Client: The target is a DUF4919 domain-containing protein from Flavobacteriales.

Target sequence: MKNYSSLIIFILIIISCKEPIDYQFKNSPKTVDCNGINYELAHDAYYSFRQDIAIYVKNLRIGYNNLNYQESLGYFIYRGAQGNFDFREMVTPHTRKLLTLLKKNEDLWDTTSEKSNLNYHSEFVSCLVENIKNEDIKTTLQALIKTNTMNSSIFAENYRANVFDSNIDNHFGMLIAFDTYYQHLYKMEF

Starting binder: MRRFFRLAARFYSREQIDELADRFAEHGLDDEELERVFRQLFKNLDEEDLREGLREFREWLRERRR

Structure prediction before any mutation:
């Protein structure tokens, strides 16, 4: 979404004291209907992640053109889950705006853990996990969360091995976006 | 648990496995749930290695519970 003129920006600032920001992906296919977060925010975050994945793959310079999202995610997902690289070059301005709003959701984040910034006990993440279609993925995540051993690194091989489940399972796809990407951005300065 | 650690080292650090064992021992997963989770975390191993690894992991959990 492009910026508006000075007058329009001023009006939007006044209105946004009570209104959401201008989301860029409203016309994209529906994602998840989970409590614990504003639907439009989570929806836009998911598609902004997909956009940023394309930048990540382009920066790899692997010589292939026109990779679809699933192919691109396959290159990202293990490293994203491990979180052992600098995400800054893939983060778009829109994702930065969304991150500012995402950080205001206090339930979503775990500020006390050294291993993950995502609160796996939050209402939103609990809903995502409970609605995962693949029972083996779901029950494994539930056990790791129940025992407080879950983090993206421990689940990295499972994310990689089951990456194509995200093609038919929006709840798993949304979890991937938050656990392999957004939670790593939480403490970053831009 | 020496055989299990060799098999697991392809995917997990020693610290990750130790934490799993400690937390699973504390929370008392039932046998069916434990087996399902174990098989998912180590799904790339063949069936013989999975069965032996699970047996060793259960023994390790019992030792940690005392």
């Amino acid at each position: 979404m492009k910026n508006y003129s000075s007058l329009i920006i001023f009006i939007l600032i006044i209105i946004s004291c009570k209104e959401p920001i201008d989301y860029q992906f409203k016309n994209s296919p529906k994602t998840v209907d989970c409590n614990g977060i504003n639907y439009e925010l989570a929806h836009d975050a998911y598609y902004s992640f997909r956009q940023d994945i394309a930048i990540y793959v382009k920066n790899l310079r692997i010589g292939y053109n026109n990779l679809n999202y699933q192919e691109s995610l396959g290159y990202f997902i293990y490293r994203g889950a491990q979180g052992n690289f600098d995400f800054r070059e893939m983060v778009t301005p829109h994702t930065r705006k969304l991150l500012t709003l995402l950080k205001k959701n206090e339930d979503l984040w775990d500020t006390t853990s050294e291993k993950s910034n995502l609160n796996y006990h939050s209402e939103f993440v609990s809903c995502l996990v409970e609605n995962i279609k693949n029972e083996d993925i779901k029950t494994t995540l539930q056990a790791l969360i129940k025992t407080n051993t879950m983090n993206s690194s421990i689940f990295a091989e499972n994310y990689r091995a089951n990456v194509f489940d995200s093609n038919i399972d929006n709840h798993f796809g949304m979890l991937i976006a938050f656990d392999t990407y957004y939670q790593h951005l939480y403490k970053m300065e831009f | 648990m020496r055989r299990f650690f060799r098999l697991a080292a392809r995917f997990y650090s020693r610290e990750q496995i130790d934490e799993l064992a400690d937390r699973f021992a504390e929370h008392g997963l039932d046998d069916e749930e434990l087996e399902r989770v174990f098989r998912q975390l180590f799904k790339n191993l063949d069936e013989e290695d999975l069965r032996e690894g699970l047996r060793e992991f259960r023994e390790w959990l019992r030792e940690r519970r005392r």

Consultant: Every structure and binding outcome here is computed from models of the complex, not measured.

Client: If I introduce E19W/R23V/Q40L into the binder, does binding go down?

Consultant: Yes, predicted binding drops sharply, and no reliable pose emerges. At baseline, helix 2 uses Glu19 for a salt bridge to the target's Lys115 and rests Arg23 on its Thr147 and Thr149. Gln40, in helix 3, hydrogen-bonds to target Asn158. The hydrophobic replacements can supply neither polar link.

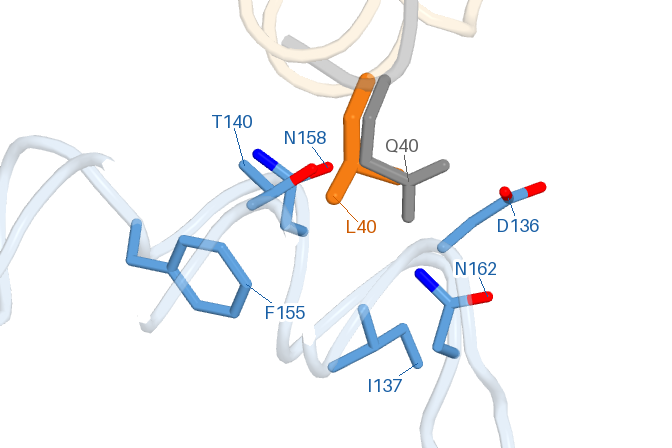
Q40L near Asp136, Thr140 and Asn158, with the old side chain gray, the new one orange and target residues blue. Throughout, dashed lines are the polar contacts of just the one model drawn; the text follows the consensus of the predictions, so the two can differ.

Client: If we make E19V/L20Y/E33R, do we lose affinity?

Consultant: Yes, predicted affinity falls steeply, with no dependable placement. Glu19 and helix 3's Glu33 normally pair with the target's Lys115 and Lys146. Valine has no charge, and arginine may repel lysine. Tyrosine might also crowd the spot where Leu20 meets target Thr149 and Ile154.

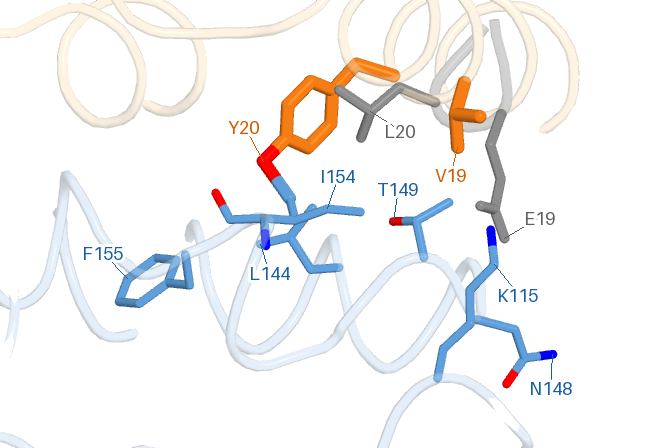
L20Y/E19V near the target's Lys115, Thr149 and Ile154.

Client: Does F11H/Y12D/L20V enhance binding?

Consultant: No, it greatly reduces modelled binding and leaves the pose uncertain. Phe11 in helix 1 lies against the target's Glu157, while loop residue Tyr12 joins Leu20 on its Ile154. Smaller or more polar replacements plausibly strip away that nonpolar cover.

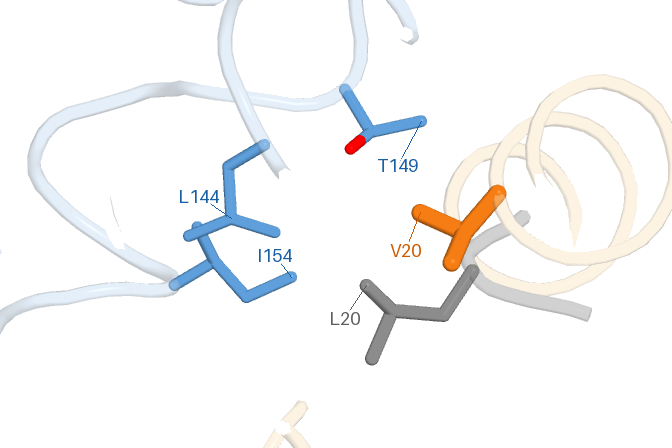
L20V beside the target's Leu144, Thr149 and Ile154.

Client: Is L29I/E33R/R36F an improvement or a regression?

Consultant: A large predicted regression, without a trustworthy pose. Loop residue Leu29 ordinarily touches the target's Ala143, and Arg36 in helix 3 touches its Thr139. Both change shape while the charge facing target Lys146 is reversed, so I can't single out a cause.

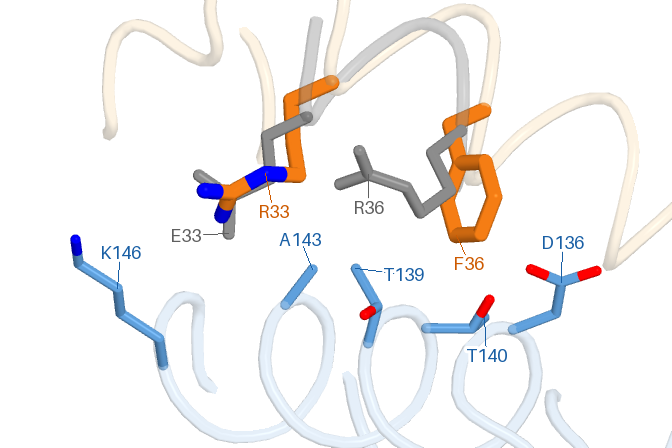
R36F/E33R near the target's Asp136, Thr139 and Lys146.

Client: My colleague thinks Q16R/F24Y/L29V binds more poorly than the baseline. Is that true?

Consultant: The predictions side with your colleague by a wide margin, and the mutant finds no convincing position. In helix 2, Gln16 hydrogen-bonds to the target's Ser153, and Phe24 sits on its Leu144 and Thr147. Arginine may fit poorly, tyrosine brings a hydroxyl to a largely nonpolar contact, and valine shortens the reach toward target Ala143.

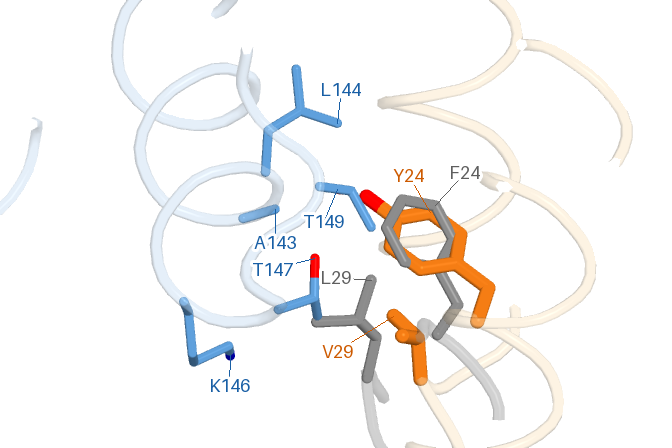
F24Y/L29V near the target's Ala143, Leu144 and Thr147.

Client: If I introduce E33S alone, does binding go down?

Consultant: Yes, it drops in the model. The salt bridge to the target's Lys146 disappears, and Ser33 makes no lasting contact. The binder's His27 also loses its hydrogen bond to the Lys146 backbone, and Arg23 leaves target Thr147, suggesting that this whole edge loosens.

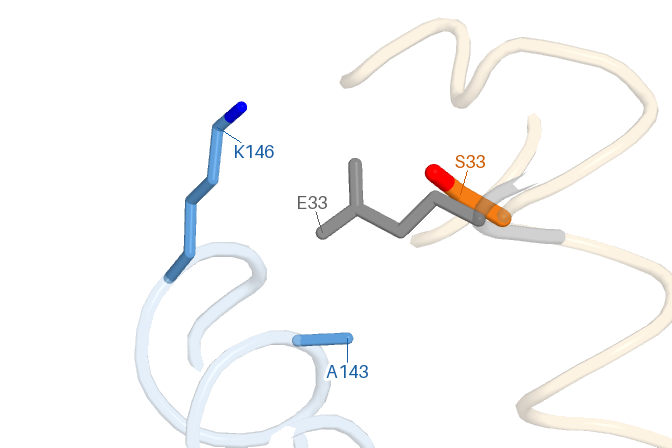
E33S near the target's Ala143 and Lys146.

Client: If we make F11L/R23Q/L29N, do we lose affinity?

Consultant: Yes, computed affinity falls heavily, and the pose is unresolved. Leucine offers the target's Glu157 less surface than Phe11, glutamine has less reach than Arg23 across its Thr147 and Thr149, and asparagine puts a polar group by its Ala143. Any of these could contribute.

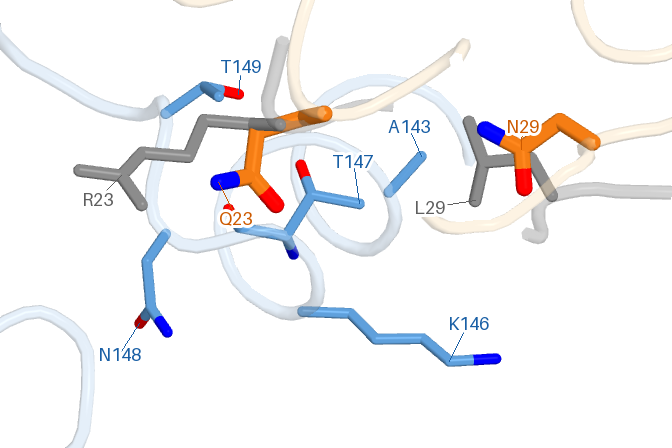
R23Q/L29N near the target's Ala143, Thr147 and Thr149.

Client: Does E19Q/R23Y/F24R enhance binding?

Consultant: No, predicted binding is much weaker, with no credible pose. Glutamine cannot form the salt bridge to the target's Lys115, tyrosine is less flexible than Arg23, and Arg24 would bring a charge onto target Leu144.

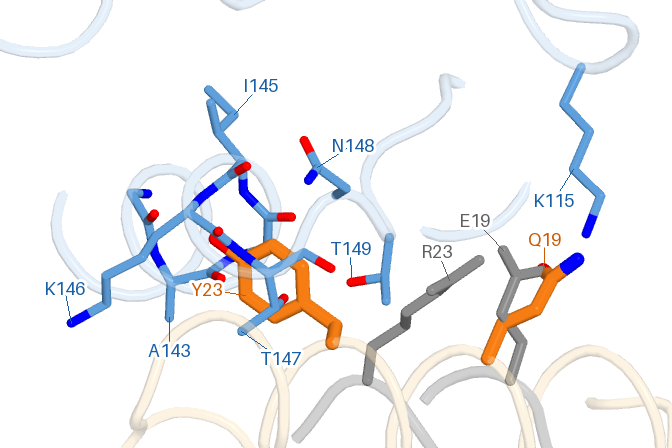
R23Y/E19Q laid onto the earlier design's pose, near the target's Lys115, Thr147 and Thr149.

Client: Is L29N by itself an improvement or a regression?

Consultant: A severe regression in the predictions. This substitution alone leaves the binder without a reliable pose. I infer that the target's Ala143, with just a methyl side chain, needs a nonpolar partner, though Leu29 may also support the binder's loop.

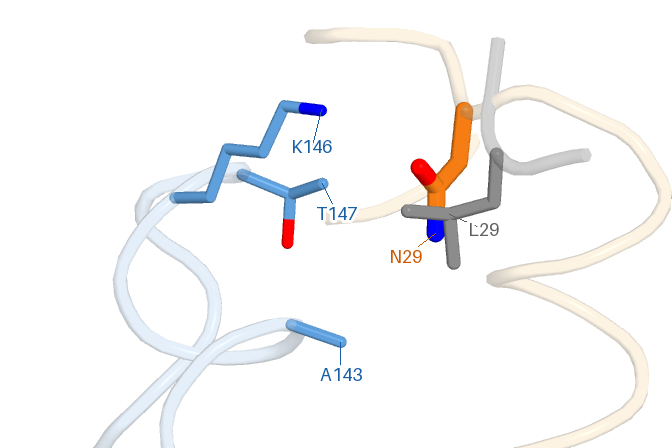
L29N beside the target's Ala143, Lys146 and Thr147.

Client: My colleague expects Q16E/E19D/F24L to bind more poorly. What is your opinion?

Consultant: The models agree, showing much poorer binding and no settled pose. These substitutions look conservative, but Glu16 loses the amide donor facing the target's Ser153, Asp19 may fall short of its Lys115, and Leu24 offers its Leu144 less surface than an aromatic ring.

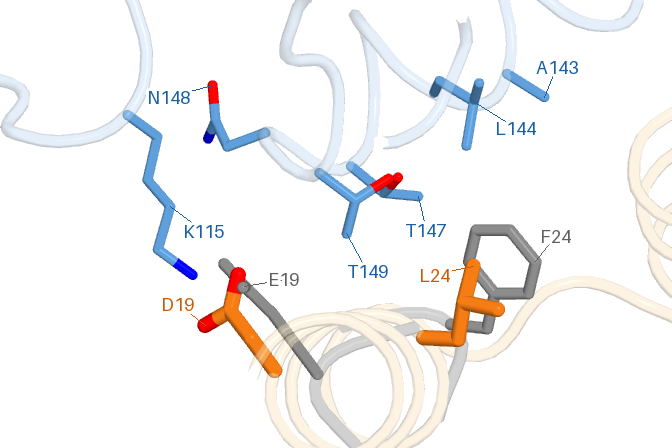
F24L/E19D near the target's Lys115, Leu144 and Thr147.

Client: If I introduce Q16L, does binding go down?

Consultant: Yes, predicted binding drops, and the placement becomes uncertain. Gln16 both touches the target's Ile154 and hydrogen-bonds to its Ser153. Leucine could provide only the packing, which suggests that the amide matters.

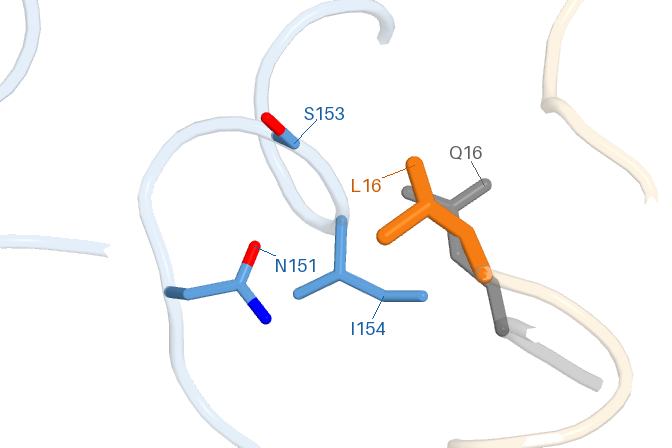
Q16L near the target's Asn151, Ser153 and Ile154.

Client: If we make L7K, do we lose affinity?

Consultant: No, we gain a great deal of predicted affinity, and this becomes the baseline. Neither Leu7 nor Lys7, in helix 1, holds a contact with the target, and Gln40 even loses its packing on target Asn158 while still hydrogen-bonding to it. The contacts don't explain the gain.

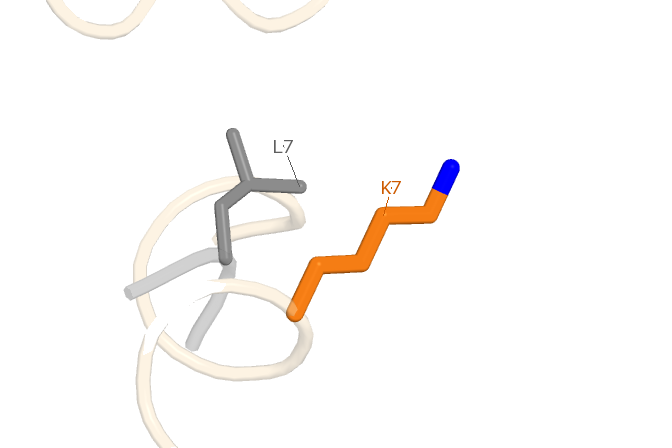
L7K, with no target residue close enough to be drawn.

Client: Does R23S/F24N/H27N enhance binding?

Consultant: No, it strongly reduces predicted binding. Ser23 and Asn27 both hydrogen-bond to the backbone of the target's Thr147, but His27's bond to target Lys146 is gone. Asn24 only grazes Thr147 and abandons target Leu144. The binder's Gln16 and Leu20 also leave target Ile154, and Arg36 loses a salt bridge that it makes to target Asp136 in this baseline. The new hydrogen bonds apparently cannot make up for these losses.

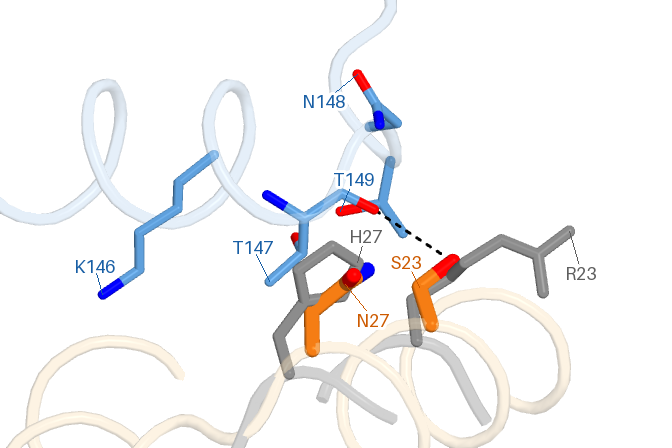
R23S/H27N near the target's Lys146, Thr147 and Thr149.

Client: Is D18N/E32D/Q40K an improvement or a regression?

Consultant: A major regression, as modelled. Binder positions 18 and 32 have no stable target contact before or after. Lys40 lies against the target's Asp136, Ile137, Thr140 and Asn158, but lacks Gln40's hydrogen bonds to Asn158. The binder's Arg36 also parts from target Asp136 and Thr139, and Leu41 from Thr140. Position 40 is the likeliest cause, though it isn't tested alone.

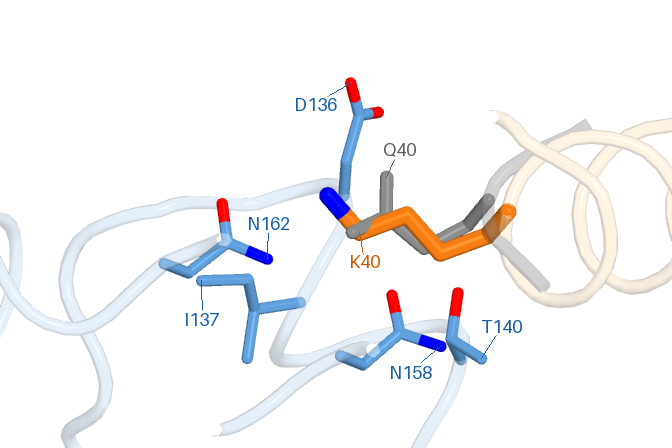
Q40K among the target's Asp136, Ile137, Thr140 and Asn158.

Client: My colleague thinks E33V/R36K/W60E binds more poorly. Do you agree?

Consultant: No, it is predicted to bind more strongly, and it becomes the baseline, retaining L7K. Val33 gives up the salt bridge to the target's Lys146 and just brushes its Thr139. Lys36 packs against target Asp136 and Thr139 without Arg36's salt bridge. Position 60, in helix 4, stays out of contact. The contacts don't account for the gain, but the Glu33 bridge is evidently dispensable in this combination.

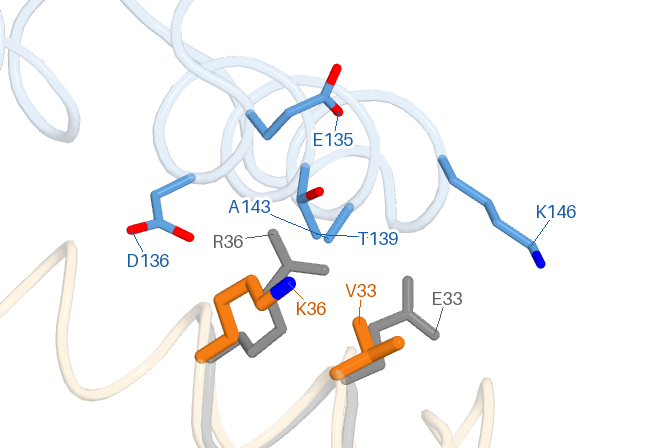
R36K/E33V near the target's Asp136, Thr139 and Lys146.

Client: If I introduce K43F/N44R/L50K, does binding go down?

Consultant: No, predicted binding goes up, and all three are kept. In the loop after helix 3, Lys43's hydrogen bond to the target's Asn162 gives way to Phe43 lying across its Glu157, Asn158 and Ala161. Asn44's hydrogen bond to Glu157 becomes a salt bridge from Arg44, albeit near the like charge of target Arg160. Position 50, in helix 4, makes no contact either way, and Lys36 slips off target Asp136. Broader packing and charge pairing plausibly help, but their shares can't be separated.

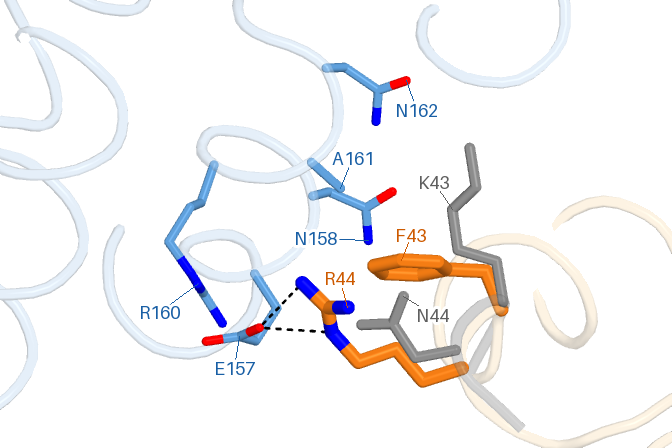
K43F/N44R near the target's Glu157, Asn158, Arg160 and Ala161.

Client: Which design is best overall?

Consultant: The one carrying L7K/E33V/R36K/K43F/N44R/L50K/W60E. Its predicted binding is far better than the start's, and its interface is modelled with confidence.

Final binder: MRRFFRKAARFYSREQIDELADRFAEHGLDDEVLEKVFRQLFFRLDEEDKREGLREFREELRERRR

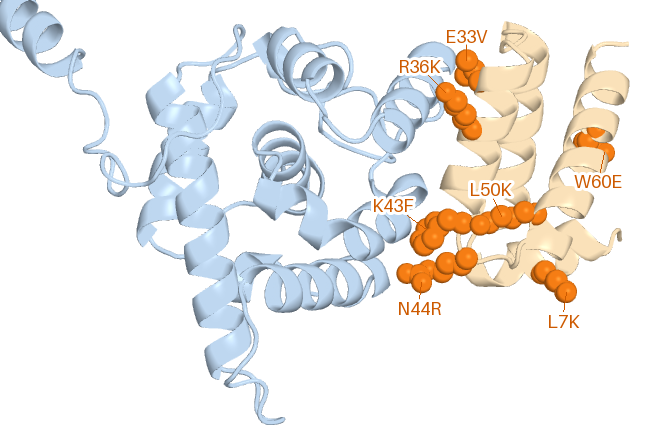
The final complex, with the target pale blue, the binder pale orange and side chains that differ from the start as orange spheres.

Client: What does this target want from a binder?

Consultant: The predictions favor hydrophobic side chains along its helices: the binder's Tyr12 and Leu20 on Ile154, Phe24 and Leu41 on Leu144, Leu29 on Ala143, Val37 on Thr140, and Phe43 by Ala161. Around them, they favor polar partners of suitable reach: the binder's Gln16 for Ser153, Glu19 for Lys115, His27 for the Lys146 backbone, Gln40 for Asn158, and Arg44 for Glu157. Away from the interface, each improved mutant swaps a hydrophobic residue for a charged one, though only L7K is isolated.

The clearest things to avoid are asparagine at binder position 29, leucine at 16 and serine at 33. Combinations that replace Phe24, Glu19 or Gln40, or put arginine opposite the target's Lys146, are also disfavored, with less certainty about which substitution is responsible.